# A nanobody against a MaoC-like domain protein

The starting design is a 124-residue nanobody, modelled with its three CDR loops against a face of mostly β-strands on a MaoC-like domain-containing protein from *Blastochloris*.

Target: MTSTADSLQPSWPEAASPKPLWPHPGDRFEKTFTFSAAEISDFATRCGDTNPLHHDADYAANSRFRGLIACGPHTSAVFIALIANWFARDWEIIGQEFQVRFDQAVRVDTPVRMAWTVAEIDTNSAGTRAKLVVTGAAVDPAGRPVLTGRASVVLWAKAG

Starting nanobody: QVKLEESGGGSVQTGGSLRLTCAASGRIHSIFNMGWFRQAPGKEREFVSGIIMVVDTPGYADSVKGRFTISRDNAKNTVDLQMNSLKPEDTAIYYCAATTFLSSSDDPEFYKYWGQGTQVTVSS

Structure prediction before any mutation:
């Protein structure tokens, strides 16, 4: 069963041209995220990260960053989850590898636009699995990169 | 794999404008950054401008900020460099470059693919 209206066949005798089963190179998705002070501190606490730049607003305000910043594990987790959330709408997905570069600090209450594109896809000969490579970046409101990344994932059809 | 082809070079007088175009072909969706480097006689290749493809984020060398604009054609696999207010110091061979590595670096060692270069000459 597919994710479109194809659970109901059209009444005409011949189906339309087959839709692509898999994502295509060049497919792109994005979402904007903002990191609140509470979220930043909660995530850092769960990681055991006690750096006052993530927790103490007064300390952070007097730092070179002029305010709280999210820890790297937090921002990278949100960045990679966007991949999973996007493809899980239509496919089963397992992540394989993730590489991230931390280009700039992610400041509290600052919108970050995170985007990914499909760079490569390799389907098995049976057409039952696809391995994707995606590349992406996250930017602040000035367009400056805060994260850049590459990931590989495997997709296959959803059960039923 | 990826092939790059520059066009638009030429000669202009100081204060003039030129537009360079770099066309990419092959595995174009694997490109992370595209950009421009230049090399004047007897000098090392230096970064001019680049763009992070997935977010269209431009970057510029200090020497060209405010004068040069990099842009991407949304229908083509091209990256353009609009060069305004040209100076004799801008005279160089301009190379299009691309990388599949995670990098926003202005270091040519991180760029895997290069065009053949196009000459830009700015006369007094």
């Amino acid at each position: 069963m597919t994710s479109t209206a194809d659970s109901l066949q059209p009444s005409w005798p011949e189906a339309a041209s087959p839709k692509p089963l898999w994502p295509h190179p060049g497919d792109r998705f994005e979402k904007t995220f903002t990191f609140s002070a509470a979220e930043i501190s909660d995530f850092a606490t769960r990681c055991g990260d006690t750096n006052p730049l993530h927790h103490d607003a007064d300390y952070a305000a007097n730092s070179r960053f002029r305010g709280l910043i999210a820890c790297g594990p937090h921002t990278s987790a949100v960045f990679i989850a966007l991949i999973a959330n996007w493809f899980a709408r239509d496919w089963e997905i397992i992540g394989q590898e993730f590489q991230v570069r931390f280009d700039q600090a992610v400041r509290v209450d600052t919108p970050v636009r995170m985007a990914w594109t499909v760079a490569e896809i390799d389907t098995n000969s049976a057409g039952t699995r696809a391995k994707l490579v995606v590349t992406g970046a996250a930017v602040d409101p000035a367009g400056r990169p805060v994260l850049t990344g590459r990931a590989s994932v495997v997709l296959w059809a959803k059960a039923g | 794999q990826v092939k790059l082809e520059e066009s638009g070079g030429g000669s202009v007088q100081t204060g003039g404008s030129l537009r360079l175009t770099c066309a990419a072909s092959g595995r174009i969706h694997s490109i992370f950054n595209m950009g421009w480097f230049r090399q004047a006689p007897g000098k090392e290749r230096e970064f001019v401008s680049g763009i992070i493809m997935v977010v269209d984020t431009p970057g510029y060398a200090d020497s060209v900020k405010g004068r040069f604009t990099i842009s991407r054609d949304n229908a083509k696999n091209t990256v353009d460099l609009q060069m305004n207010s040209l100076k004799p110091e801008d005279t160089a061979i301009y190379y299009c470059a691309a990388t599949t590595f995670l990098s926003s670096s202005d270091d040519p060692e991180f760029y895997k693919y290069w065009g053949q270069g196009t000459q830009v000459t700015v006369s007094s």

CDR1 reaches the target's Pro25, Glu120 and Thr148, CDR2 lies across the strands bearing Ala115 and Ala137, and CDR3 meets Gln99 and Arg150. Numbering is sequential along each chain, with no antibody scheme. All structures and binding effects here are computed, and none is measured. Every swap is in the nanobody, and each trial is compared with the working design, the best so far.

## Contacts along the strands

What follows from changing phenylalanine 32 to glutamate and leucine 102 to alanine? Both original residues touch the target's Thr148, and Leu102 also meets Gln99, Gly149 and Arg150. The pair is expected to reduce affinity sharply, and no reliable pose emerges. Losing two large hydrophobic side chains is a plausible cause.

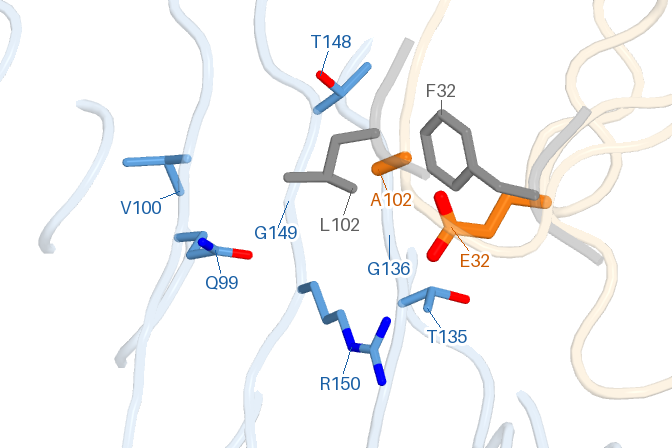
Leucine 102 to alanine and phenylalanine 32 to glutamate near the target's Thr148 and Arg150, with old side chains gray, new ones orange and target residues blue. Here and below, any dashes link polar atoms that lie close in one sampled model; the description keeps to bonds found in a majority of the models.

Arg27 forms a salt bridge with the target's Glu120, while Leu102 lies against its Arg150. What of arginine 27 to lysine with leucine 102 to arginine? This is predicted to destabilize the complex greatly, leaving the pose uncertain. Lysine keeps its charge, but Arg102 might be repelled by the target's arginine.

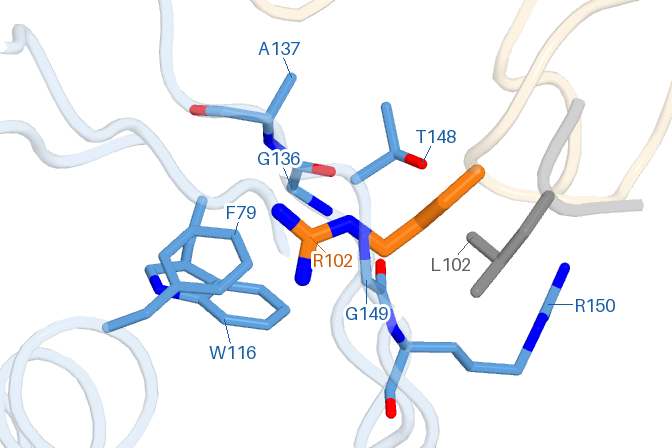
Leucine 102 to arginine, overlaid on the earlier pose near the target's Thr148 and Arg150.

Suppose arginine 27 to lysine, again at that salt bridge, accompanies valine 54 to phenylalanine? Val54 nestles among the target's Ala115, Trp116, Thr117, Gly136 and Ala137. Affinity is expected to fall steeply, with no dependable pose. The ring may be too bulky, though Lys27 could also contribute.

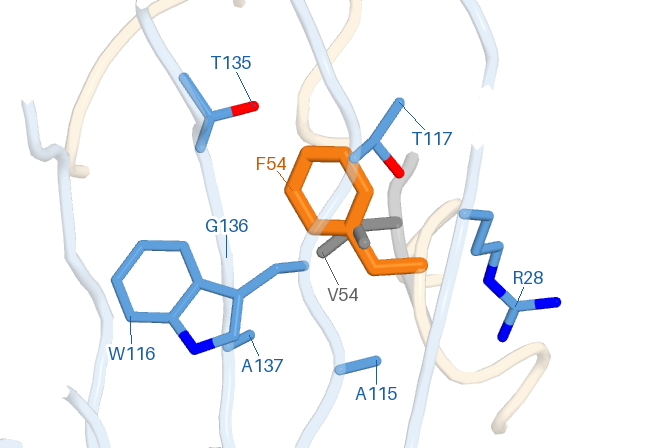
Valine 54 to phenylalanine among the target's Ala115, Thr117 and Ala137.

## CDR3 and the neighbouring loops

Ser104 grazes the target's Asp103, and Asp107 has no lasting partner. How do serine 104 to leucine and aspartate 107 to glutamate fare? They are expected to enhance affinity, and both are kept. Leu104 rests on the target's Asp103, Pro145 and Thr148, while Glu107 stays free. Added packing probably helps, although neither swap is tested alone.

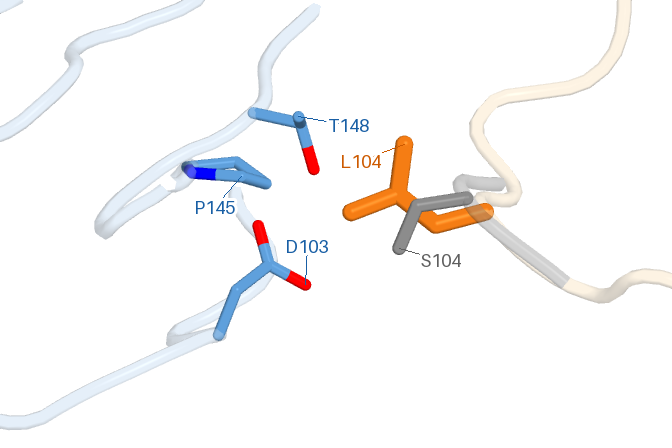
Serine 104 to leucine beside the target's Asp103, Pro145 and Thr148.

Phe32 and Leu104 now share the target's Thr148. What happens with phenylalanine 32 to lysine and leucine 104 to glycine? Severe destabilization is predicted, and the model cannot place the nanobody confidently. Both swaps remove hydrophobic surface, and glycine may also loosen the loop.

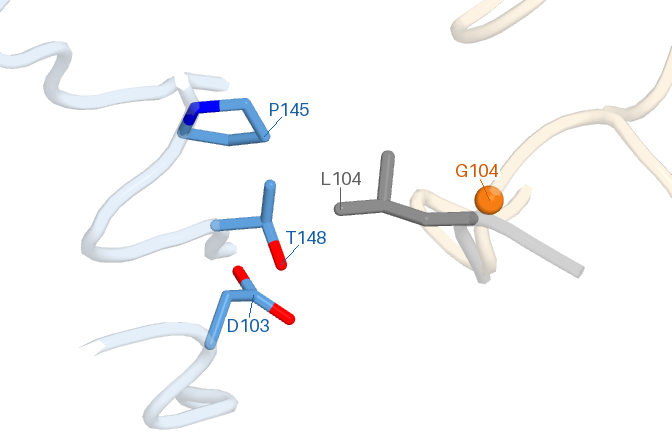
Leucine 104 to glycine, overlaid on the earlier pose by the target's Asp103, Pro145 and Thr148.

What about leucine 102 to isoleucine with lysine 112 to glutamine? Leu102 touches the target's Gln99, Arg101, Thr148 and Gly149, whereas Lys112 has no steady contact. The swaps are predicted to stabilize the complex and join the working design. Ile102 trades the target's Thr148 for Arg150, and Phe32 gains its Thr135, although His29 and Ser30 each lose a contact. Isoleucine's branching may fit better, but Gln112, still unpartnered, could matter too.

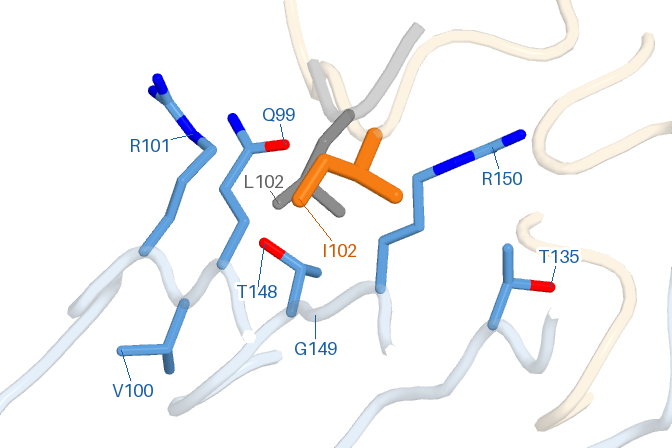
Leucine 102 to isoleucine near the target's Gln99, Arg101 and Arg150.

Thr57 hydrogen-bonds to the backbone of the target's Gly143, and Ser103 has no regular partner. Where do threonine 57 to alanine and serine 103 to alanine lead? Enhanced affinity is expected, so both carry forward. Ala57 gives up the bond, and Leu104 leaves the target's Asp103. However, Ala103 meets the target's Arg101, Phe32 reaches Gly136, and Ile102 gains packing and a backbone hydrogen bond with Thr148. Closer seating may outweigh the losses.

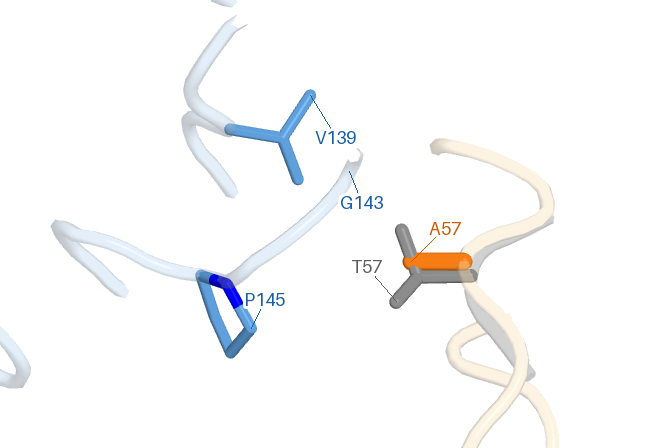
Threonine 57 to alanine beside the target's Val139, Gly143 and Pro145.

## CDR2 and the central patch

Ile52 leans on the target's Pro145, and Val54 fills the hollow around its Ala137. What do isoleucine 52 to leucine and valine 54 to threonine do? A large reduction in affinity is expected. Leu52 gains the target's Ala137, while Thr54 loses it and hydrogen-bonds to Thr117. Phe32 and Ile102 both shed packing. A hydroxyl may suit the hollow poorly, or leucine may shift the loop.

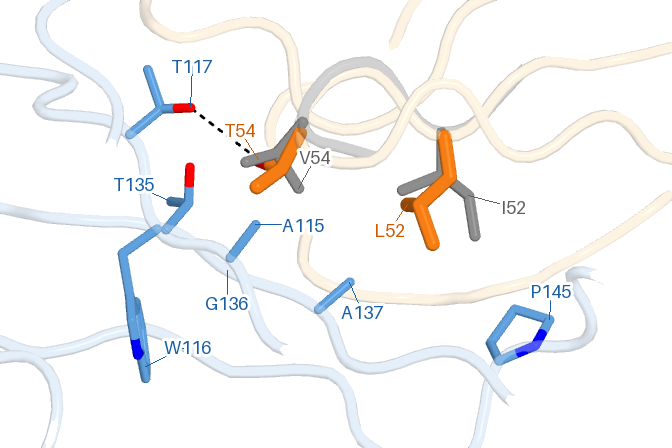
Valine 54 to threonine and isoleucine 52 to leucine near the target's Thr117, Ala137 and Pro145.

Phe32 covers the target's Thr135, Gly136 and Thr148, and Ile102 spans its Gln99, Arg101 and Thr148 through Arg150. How does phenylalanine 32 to tyrosine combine with isoleucine 102 to histidine? The result is predicted to be strongly destabilizing, without a trustworthy pose. Both add polar atoms, which may be costly to bury.

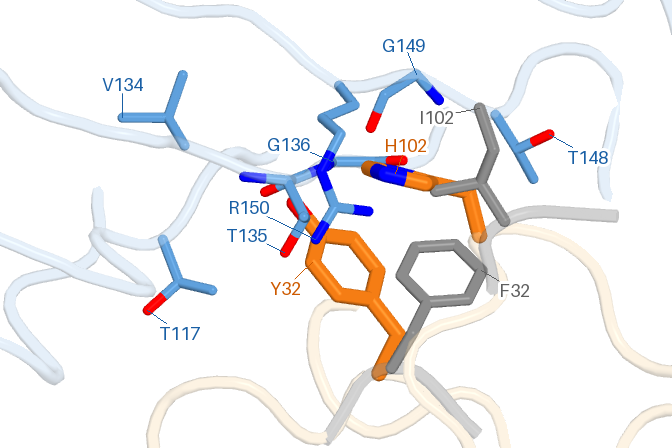
Isoleucine 102 to histidine and phenylalanine 32 to tyrosine, overlaid on the earlier pose near the target's Thr135 and Thr148.

And serine 30 to tyrosine with valine 54 to methionine? Ser30 brushes the target's Ala119 and Glu120, while Val54 occupies its hollow. Affinity is expected to drop heavily, and no convincing pose is found. Either larger side chain could crowd the interface.

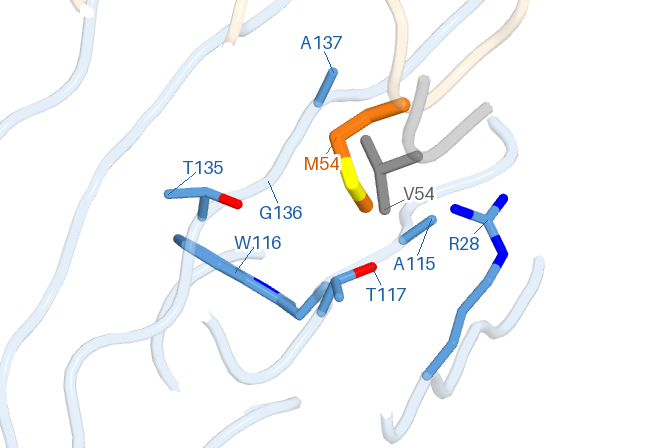
Valine 54 to methionine near the target's Ala115, Thr117 and Ala137.

## CDR1 and the rim

His29 lies on the target's Pro25 and Gly26, and Ala103 on its Arg101. What comes of histidine 29 to phenylalanine and alanine 103 to glutamate? Predicted affinity is essentially unchanged, and the working design stands. Phe29 keeps the same partners, and Glu103 forms a salt bridge with the target's Arg101. Competition from water may limit that bridge's value.

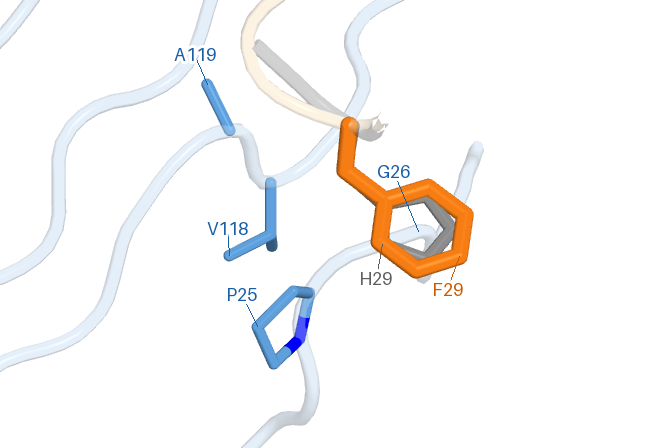
Histidine 29 to phenylalanine beside the target's Pro25 and Gly26.

Ser30 only skims the target, while Leu104 contacts its Pro145 and Thr148. What if we change serine 30 to phenylalanine and leucine 104 to phenylalanine? This is expected to reduce affinity. Phe30 reaches the target's Ala119, Glu120, Val133 and Arg150, but Phe104 disengages, and Phe32 and Ile102 lose contacts. The new packing apparently cannot repay those losses.

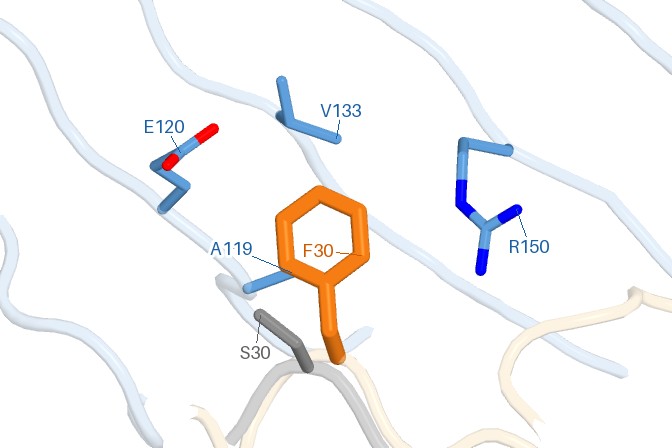
Serine 30 to phenylalanine among the target's Ala119, Glu120, Val133 and Arg150.

How do arginine 27 to leucine and phenylalanine 32 to methionine compare? Arg27 pairs with the target's Glu120, and Phe32 covers its Thr135, Gly136 and Thr148. The swaps are predicted to destabilize the complex. Leu27 finds no partner, and Met32 retains only the target's Thr148. The missing charge pair and flat ring may both count.

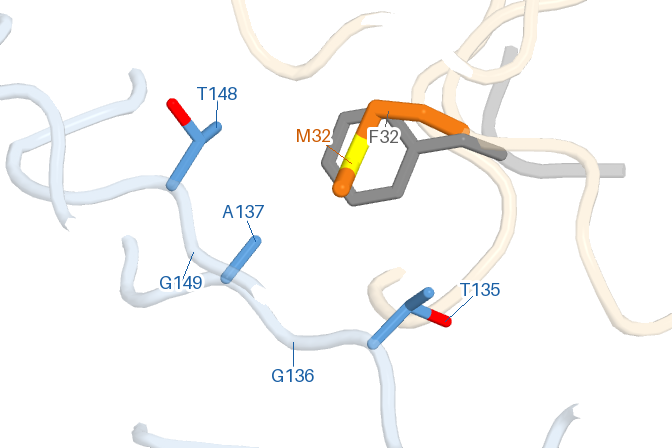
Phenylalanine 32 to methionine near the target's Thr135, Gly136 and Thr148.

Ser30 sits lightly by the target's Glu120, and Ala57 by its Val139 and Gly143. What is the effect of serine 30 to arginine with alanine 57 to valine? Much lower affinity is expected, with the pose unresolved. The contacts offer no explanation, and size alone is doubtful at 57, where threonine once fitted.

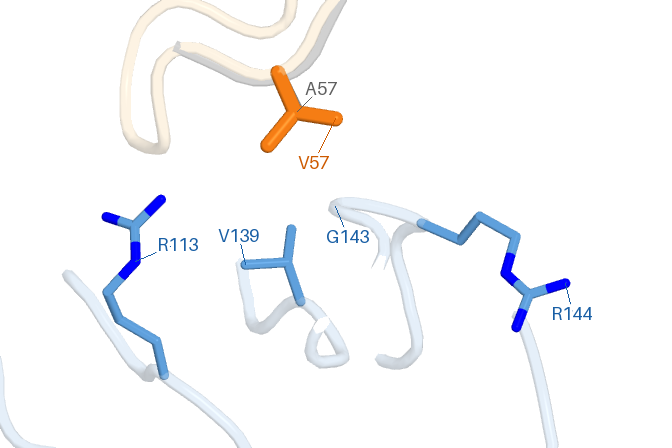
Alanine 57 to valine, overlaid on the earlier pose near the target's Val139 and Gly143.

What about phenylalanine 32 to arginine and threonine 100 to glycine? Phe32 lies over the target's Gly136, and the backbone of Thr100 hydrogen-bonds to its Arg150. Major destabilization is predicted, with no credible pose. An uncharged patch probably suits arginine poorly, and glycine may make CDR3 floppier.

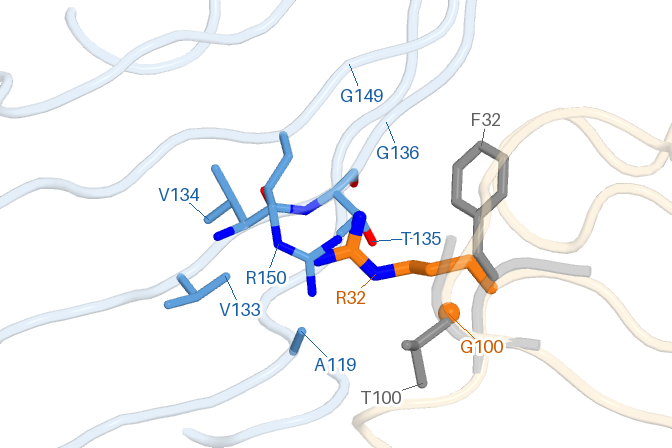
Phenylalanine 32 to arginine and threonine 100 to glycine, overlaid on the earlier pose near the target's Gly136 and Arg150.

## The flanks of the loops

Neither Ser105 nor Phe110 touches the target steadily. What follows from serine 105 to proline and phenylalanine 110 to lysine? They are expected to enhance affinity and are retained. Pro105 stays free, and Lys110 sits near the target's like-charged Arg101. That arginine leaves Ala103 but gains a salt bridge from Glu107 and a backbone hydrogen bond from Ile102, replacing Ile102's bond to the target's Thr148. Leu104 trades the target's Thr148 for Asp103. Proline may favor this loop shape, though the swaps' effects cannot be separated.

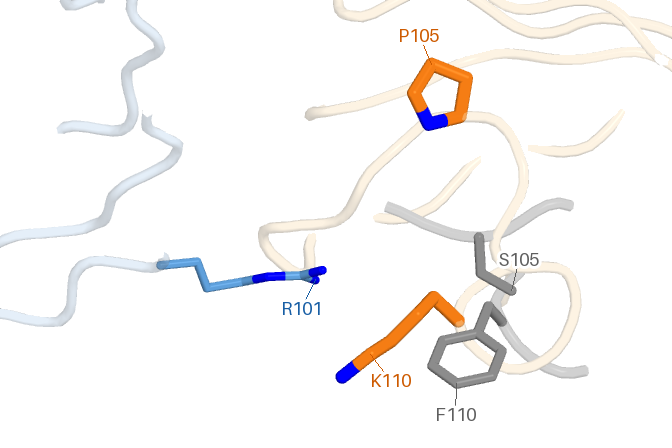
Phenylalanine 110 to lysine and serine 105 to proline, with the target's Arg101.

His29 rests on the target's Pro25 and Gly26, and Ala57 grazes its Val139, Gly143 and Pro145. How do histidine 29 to arginine and alanine 57 to proline fare? The complex is predicted to be far less stable. Pro57 presses against the target's Val139 and Gly143, Arg29 keeps only Pro25, and Ile102 loses its bond to Arg101. Proline may strain CDR2, or position 29 may need a ring.

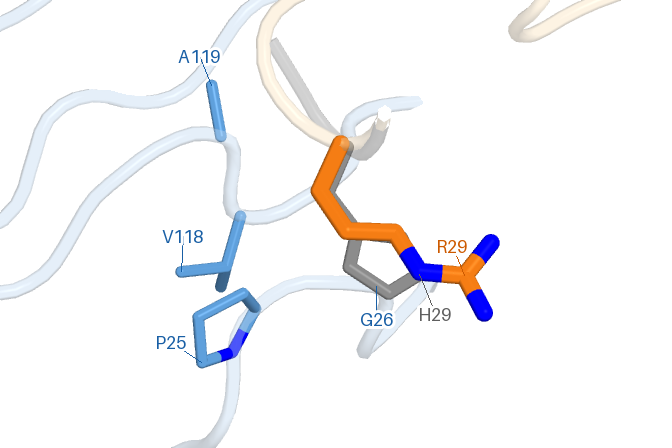
Histidine 29 to arginine near the target's Pro25 and Gly26.

Ser30 now hydrogen-bonds to the backbone of the target's Ala119, while Thr100 hardly meets its Arg150. What of serine 30 to alanine and threonine 100 to aspartate? Affinity is expected to stay about level, and neither swap is kept. Ala30 loses the bond and Asp100 forms no salt bridge, suggesting that neither side chain contributes much.

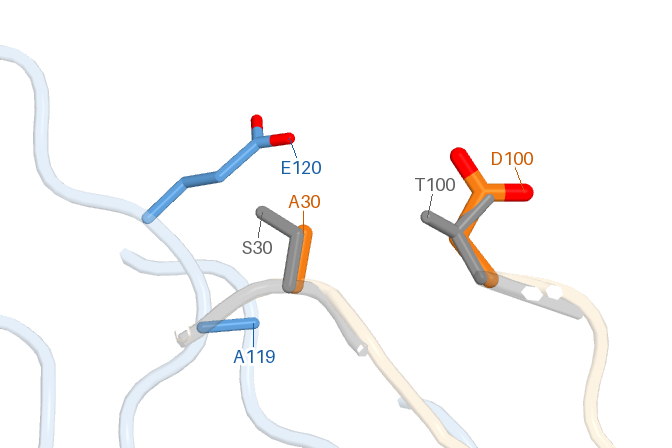
Serine 30 to alanine and threonine 100 to aspartate, with the target's Ala119 and Glu120.

## What the target wants

The best design carries Ala57, Ile102, Ala103, Leu104, Pro105, Glu107, Lys110 and Gln112. It has a confidently modelled interface and is expected to have much higher affinity than the start.

Final nanobody: QVKLEESGGGSVQTGGSLRLTCAASGRIHSIFNMGWFRQAPGKEREFVSGIIMVVDAPGYADSVKGRFTISRDNAKNTVDLQMNSLKPEDTAIYYCAATTFIALPDEPEKYQYWGQGTQVTVSS

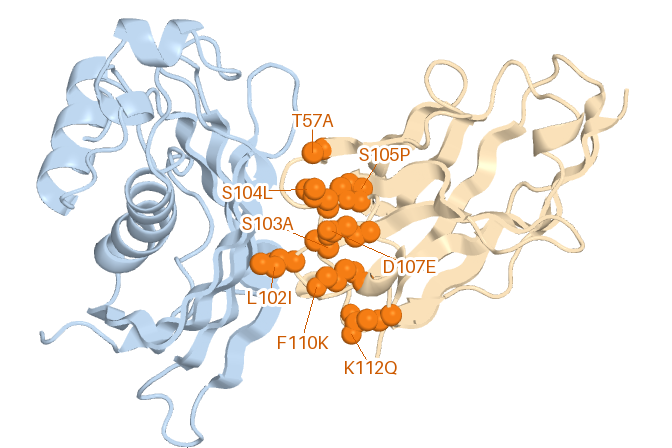
The final complex, with the target pale blue, the nanobody pale orange and the changed side chains as orange spheres.

Because swaps come in pairs, preferences at single positions remain inferences. The predictions favor a hydrophobic centre on the nanobody: a flat phenylalanine at 32 over the target's Gly136, a compact valine at 54 by its Ala137, and isoleucine at 102 along its Thr148 through Arg150. Ile52, Val55 and Leu104 extend this packing around the target's Val139 and Pro145.

At the rim, they favor Arg27 opposite the target's Glu120 and Glu107 opposite its Arg101, with a ring at 29, small residues at 30 and 57, and possibly proline at 105. They argue against charged or polar groups at 32, 54 and 102, extra bulk at 30 and 54, and glycine in CDR3 at 100 or 104.